# Reshaping a minibinder against a VapC ribonuclease

The target is a VapC toxin family PIN domain ribonuclease from Gammaproteobacteria, and the starting design is an 83-residue minibinder.

Target: MKNSHAQLIFDMIDEGQFTAVTSSITLSEVLVMPYRLGRMDLVEYYRKMLSSGENTEYVPILDEEAAITVAKLRAINESLKKFDAQHLAVAIQHHCDLFLTNDAKLKKVIGLPEELRVVLLNEIEAELNIKH

Starting design: QKKRKLFIDFNKGDNPELYYSLLAYLYIFKYVQEQTKGIKDKEERRKKREEILKENEPVIQEIFNFFKEQYEKEEKEEKKKKQ

Modelled complex:
Amino acid sequence: MKNSHAQLIFDMIDEGQFTAVTSSITLSEVLVMPYRLGRMDLVEYYRKMLSSGENTEYVPILDEEAAITVAKLRAINESLKKFDAQHLAVAIQHHCDLFLTNDAKLKKVIGLPEELRVVLLNEIEAELNIKH
Amino acid sequence: QKKRKLFIDFNKGDNPELYYSLLAYLYIFKYVQEQTKGIKDKEERRKKREEILKENEPVIQEIFNFFKEQYEKEEKEEKKKKQ
Repeated sequence: MKNSHAQLIFDMIDEGQFTAVTSSITLSEVLVMPYRLGRMDLVEYYRKMLSSGENTEYVPILDEEAAITVAKLRAINESLKKFDAQHLAVAIQHHCDLFLTNDAKLKKVIGLPEELRVVLLNEIEAELNIKH
Repeated sequence: QKKRKLFIDFNKGDNPELYYSLLAYLYIFKYVQEQTKGIKDKEERRKKREEILKENEPVIQEIFNFFKEQYEKEEKEEKKKKQ
């Protein structure tokens, strides 16, 4: 397996170029397949990996402010799914500069702060190398 | 100083293999951080990280294959139900 995009992202986090923000919603999505197949070793491992650590922040609960943001985003983006809105709300509340996704439809979401850019994971290198 | 922040949306979307790669690298990431904490020199830390990833390439591939095979099996079963 040689996907340089994934390695680059984790290299940047390890080097401190970015702080990665995750949430309990991310955890709920990652754990589905391990639970379905009874792989409790993976469940425990991913629980630990998504907790806060060096250059990572973990958001354990969506608060009222985030919930209001979810509602606002879904009100003006009729096709925006619940989990996507929740992820965006966390990114907004925690002042993320980049929202990295495999879902091209999310680049069309309106109502985001100007400082938050939605970027496709396979385009991260172009996003970081604007002088070339 | 405020470091730049990013949110990673862990989903298959339009690029399932990149998703499986993200899950595989997430699997090893804490181990990499634990093995490289305390290395202050950036180049020395990078070299150690690359060494660890090379040494653990079979494990990273195994986790990648785990997710790939299970999600592809699930997609086949969903197509059968819709037919």

The binder's strand pairs with target strands around Val21 and Leu98, and the following loop passes target Asn102. Its first helix lies against target Phe10, Tyr46 and Met49, while its second reaches an acidic patch around target Asp14 and a nonpolar one around Met33. All structures and effects described here are computed predictions, not measurements.

## 1. L22R/L26Y

L22R/L26Y is predicted to bind far worse than the starting design, our first parent. In the first helix, Arg22 keeps target Leu121 but loses Ala6, while Tyr26 loses target Leu50. Charge and bulk may suit these nonpolar sites poorly, though the effects cannot be separated.

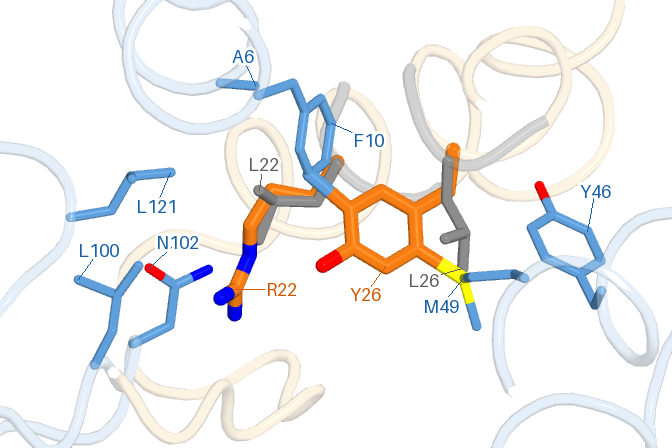
L22R/L26Y near target Ala6, Phe10 and Leu121, with old side chains gray, new ones orange and target residues blue. Each close-up shows one of several predicted models, with close polar atoms joined by dashes; the text goes by what most predictions agree on, which may be fewer bonds.

## 2. K12L/E74N

With K12L/E74N, predicted binding weakens. The loop's Leu12 gains a backbone hydrogen bond to target Asn102, but in the second helix Asn74 trades a salt bridge with target Arg36 for a hydrogen bond and a contact with Met33. The lost charge pair may outweigh the gains.

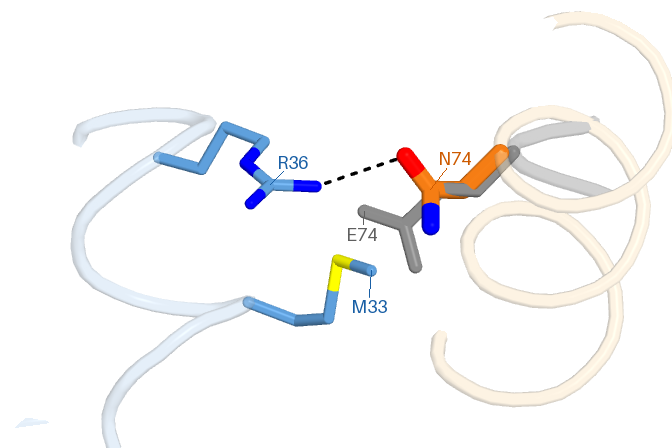
E74N beside target Met33 and Arg36.

## 3. L18Y/L22I

The L18Y/L22I mutant is predicted to bind worse. Binder Tyr18 loses target His5 and Ala6, and binder Ile22 shifts from target Ala6 to Phe10. The original leucines probably fit this target helix more closely.

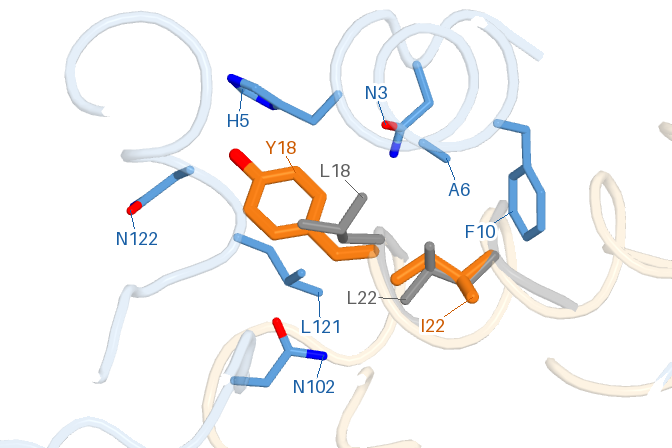
L18Y/L22I with target His5, Ala6, Phe10 and Leu121.

## 4. L6V/N11S

L6V/N11S is predicted to bind more tightly and becomes the parent. The strand's Val6 retains leucine's contacts, including target Phe18 and Leu98, and the loop's Ser11 keeps its backbone bond to target Asn102. New backbone hydrogen bonds join binder Arg4 to target Gln17 and binder Ile8 to target Val21. Better strand pairing may explain the gain, but neither replacement can be credited alone.

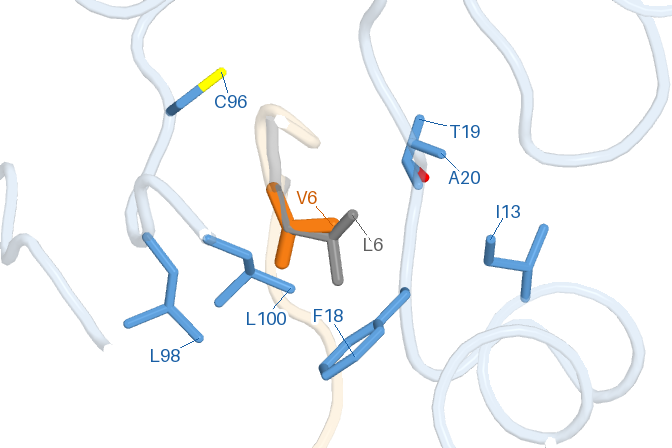
L6V among target Phe18, Ala20, Leu98 and Leu100.

## 5. F67W

F67W leaves predicted binding about the same. Tryptophan in the second helix keeps target Met33, Pro34 and Tyr46, adding Leu42 and a hydrogen bond to Tyr46. Contacts lost along the binder's strand may offset these additions.

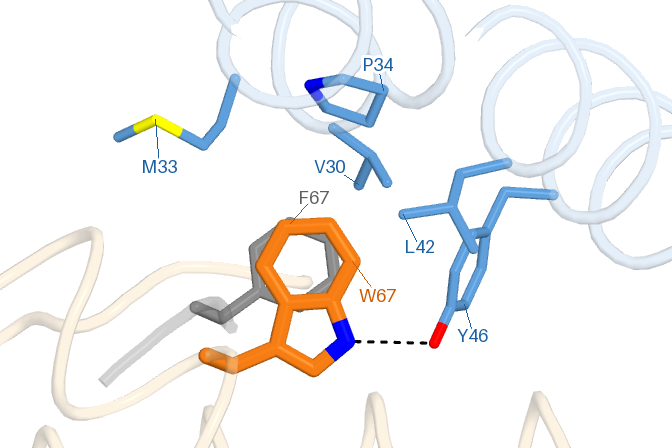
F67W against target Met33, Pro34, Leu42 and Tyr46.

## 6. G13D

G13D is predicted to bind much like the parent. The loop's glycine only grazes target Asn102, whereas aspartate rests against Asn102 and Asp103. Repulsion between the acids may cancel the added contact.

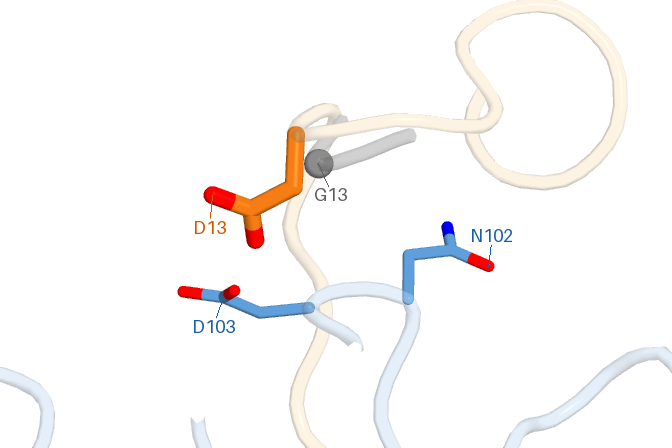
G13D next to target Asn102 and Asp103.

## 7. D14S

Weaker binding is predicted for D14S. Serine removes a like-charge encounter with target Asp103, but bonds to the backbone of target Asn102 instead of Ala104. The aspartate's hydrogen bond may help position the loop.

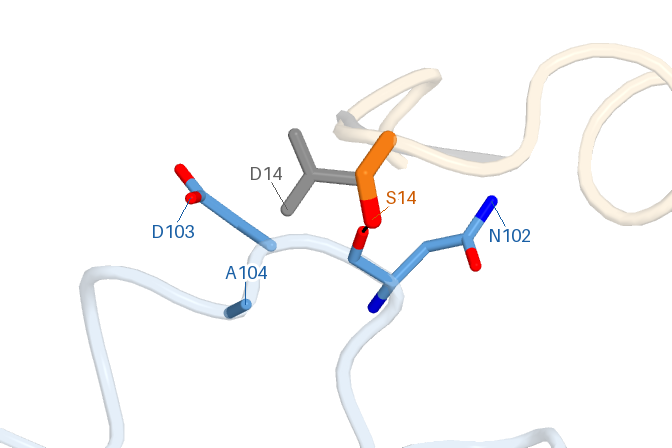
D14S with target Asn102, Asp103 and Ala104.

## 8. L23F

L23F is predicted to bind worse. The new ring in the first helix keeps target Val30 and leans on Tyr46, yet contacts disappear elsewhere, including binder Phe66 with target Met33. Its bulk may displace neighbors.

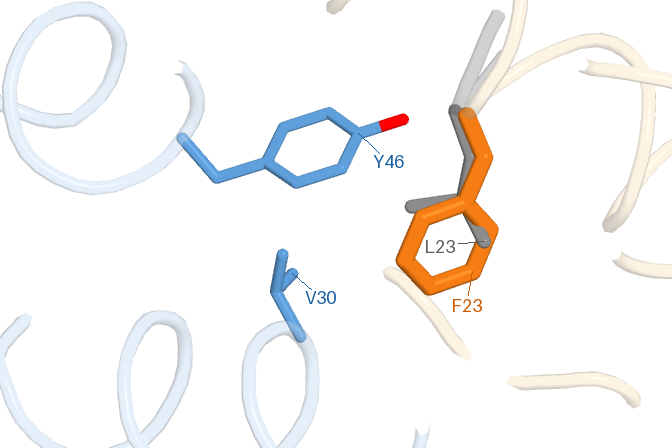
L23F near target Val30 and Tyr46.

## 9. I8L/L26Y

The I8L/L26Y mutant is predicted to bind more weakly. The strand's Leu8 gains target Ala20 and Leu100, while binder Tyr26 loses target Tyr46. Tyr26 also loses a contact in the first mutant, which suggests a poor fit, although neither mutant isolates it.

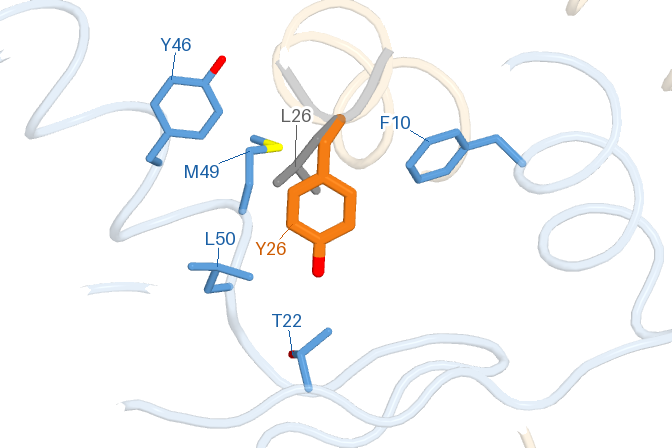
L26Y among target Phe10, Tyr46, Met49 and Leu50.

## 10. F7Y

Predicted binding holds steady with F7Y. This strand residue stays among target Val21, Val90 and Phe99 and adds hydrogen bonds to target Ser23 and His87. These may only repay the cost of taking a hydroxyl out of water.

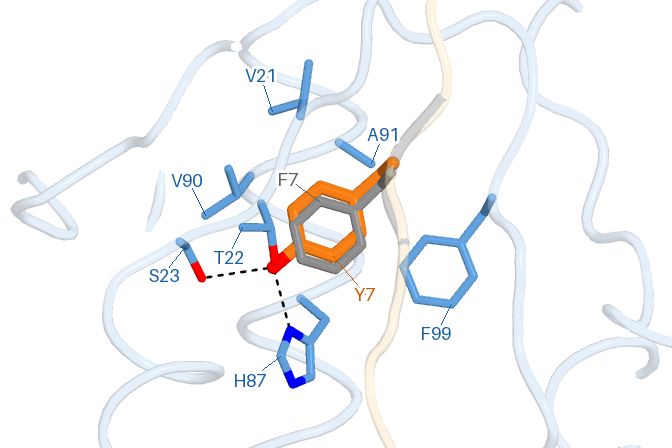
F7Y with target Val21, Ser23, His87 and Phe99.

## 11. K30Q

K30Q is predicted to bind better and is carried forward in the new parent. In the first helix, lysine touches target Met49 and hydrogen-bonds to Ser51, while glutamine lies against target Tyr45 and Lys48. Binder Gln33 also gains contact with target Met49 and Glu54. A neutral side chain plausibly sits more comfortably beside the target's positive Lys48.

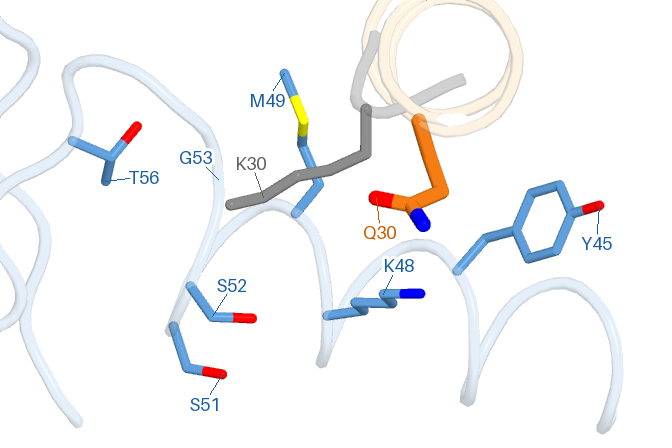
K30Q near target Tyr45, Lys48, Met49 and Ser51.

## 12. I60F

I60F is predicted to bind more weakly. Isoleucine in the second helix touches target Met1, but phenylalanine finds no lasting partner, perhaps because the rigid ring cannot fit the same space.

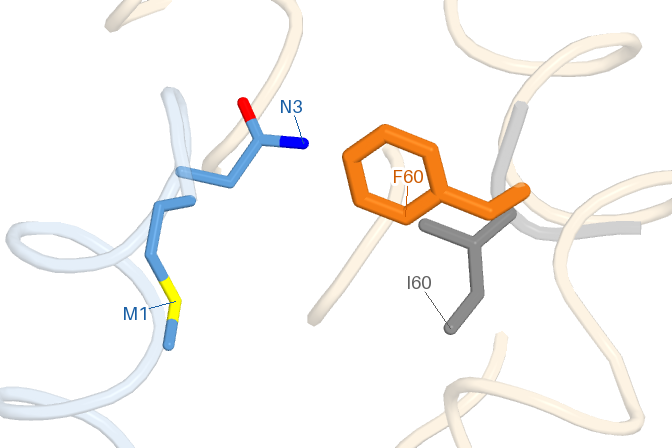
I60F with target Met1 and Asn3.

## 13. A24F/E34Y

Far worse binding is predicted for A24F/E34Y, both in the first helix. Position 24 only brushes target Tyr46 before and after, while Tyr34 gives up glutamate's salt bridge to target Lys48. That loss, crowding by binder Phe24, or both could be responsible.

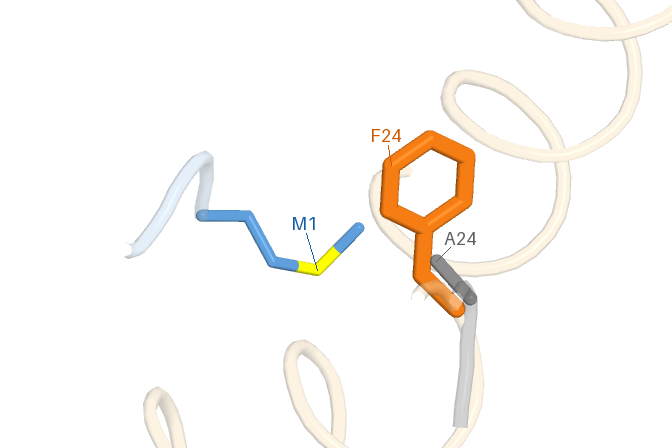
A24F shown with target Met1.

## 14. R4L

R4L makes little difference to predicted binding. Leucine preserves the strand's backbone bonds to target Gln17 and Thr19 and its contacts with Phe18 and Asp97, so arginine's charge seems dispensable.

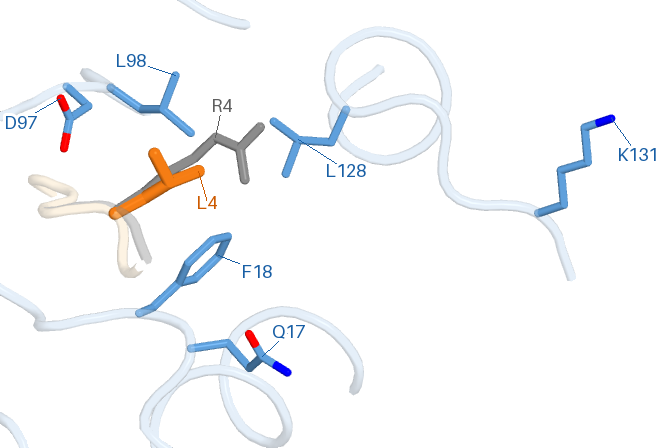
R4L beside target Gln17, Phe18 and Asp97.

## 15. Y25N

The Y25N mutant is predicted to bind about as well as the parent. Asparagine in the first helix retains target Ala6 and Phe10 but loses Met1 and Gln7. New hydrogen bonds from binder Ser21 and Gln30 to the target's backbone may compensate.

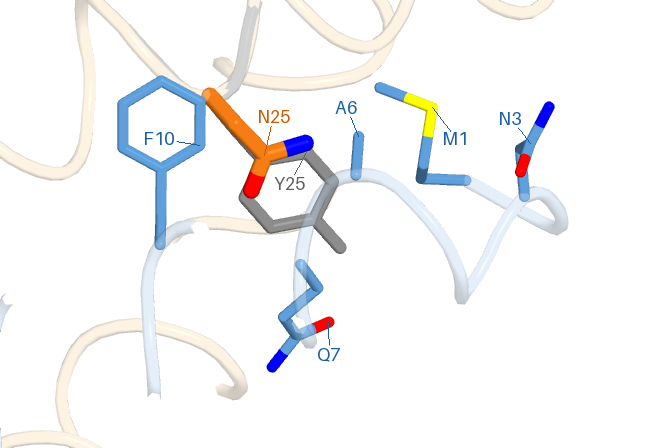
Y25N with target Met1, Ala6, Gln7 and Phe10.

## 16. Y27F

With Y27F, predicted binding is essentially unchanged. Either ring on the first helix meets target Leu42, Tyr45 and Tyr46, suggesting that the hydroxyl adds little.

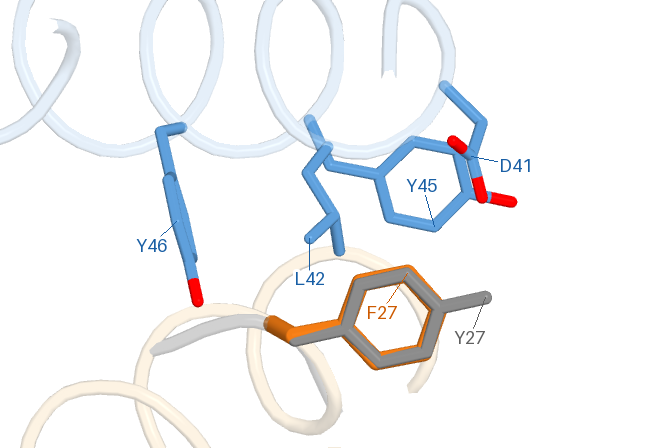
Y27F against target Leu42, Tyr45 and Tyr46.

## 17. E57A

E57A is predicted to bind about the same. Neither side chain holds a target contact from this spot in the second helix, which probably explains the tolerance.

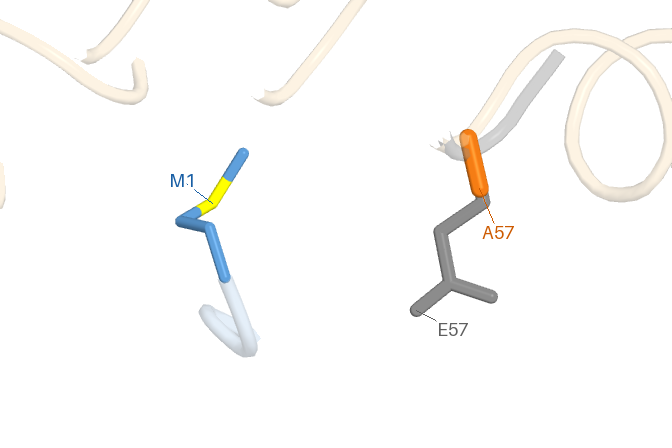
E57A shown with target Met1.

## 18. S11Q

S11Q roughly matches the parent in predicted binding. Glutamine keeps the loop's backbone bond to target Asn102 and adds a hydrogen bond to Asp84. Binder Asn15 no longer nestles against target Asn102, possibly offsetting the gain.

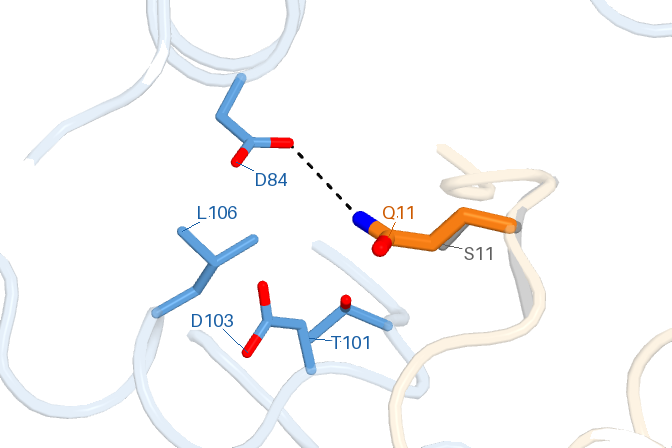
S11Q near target Asp84, Thr101 and Asp103.

## What this target wants

The best design overall carries L6V/N11S/K30Q. It is predicted to bind more tightly than the starting design, with a confidently modelled interface.

Final design: QKKRKVFIDFSKGDNPELYYSLLAYLYIFQYVQEQTKGIKDKEERRKKREEILKENEPVIQEIFNFFKEQYEKEEKEEKKKKQ

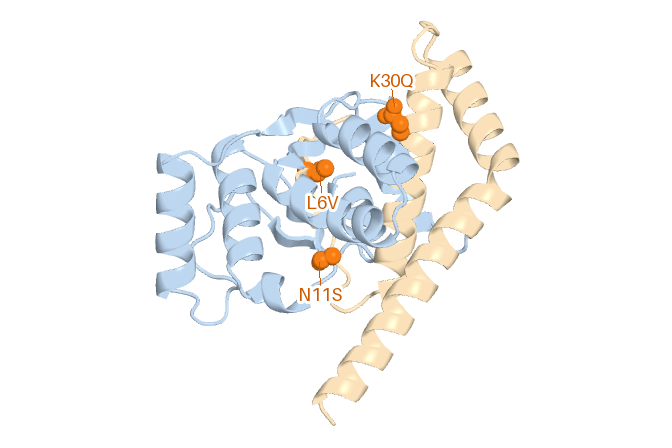
The final complex, with the target pale blue, the binder pale orange and the L6V/N11S/K30Q side chains as orange spheres.

The predictions favor a binder strand whose backbone pairs with both neighboring target strands, with a compact nonpolar residue at position 6 and an aromatic ring at 7. Binder Val6 is favored in combination with Ser11, and the loop does better with Asp14, which reaches the backbone of target Ala104, than with serine.

In the first helix, they favor keeping leucines at 18, 22, 23 and 26, though only 23 is tested alone. Either tyrosine or phenylalanine serves at 27, while neutral Gln30 and acidic Glu34 suit target Lys48. In the second helix, the favored design keeps Ile60 on target Met1, an aromatic ring at 67 and Glu74 opposite target Arg36. Binder Arg45 and Arg49 pair with the acidic patch but are never varied.

The predictions argue against larger rings at binder positions 23 and 60 and, less certainly, against rings at 18, 24 and 26, charge at 22, and broken salt bridges. Extra hydrogen bonds at 7, 11 or 67 bring no clear predicted gain.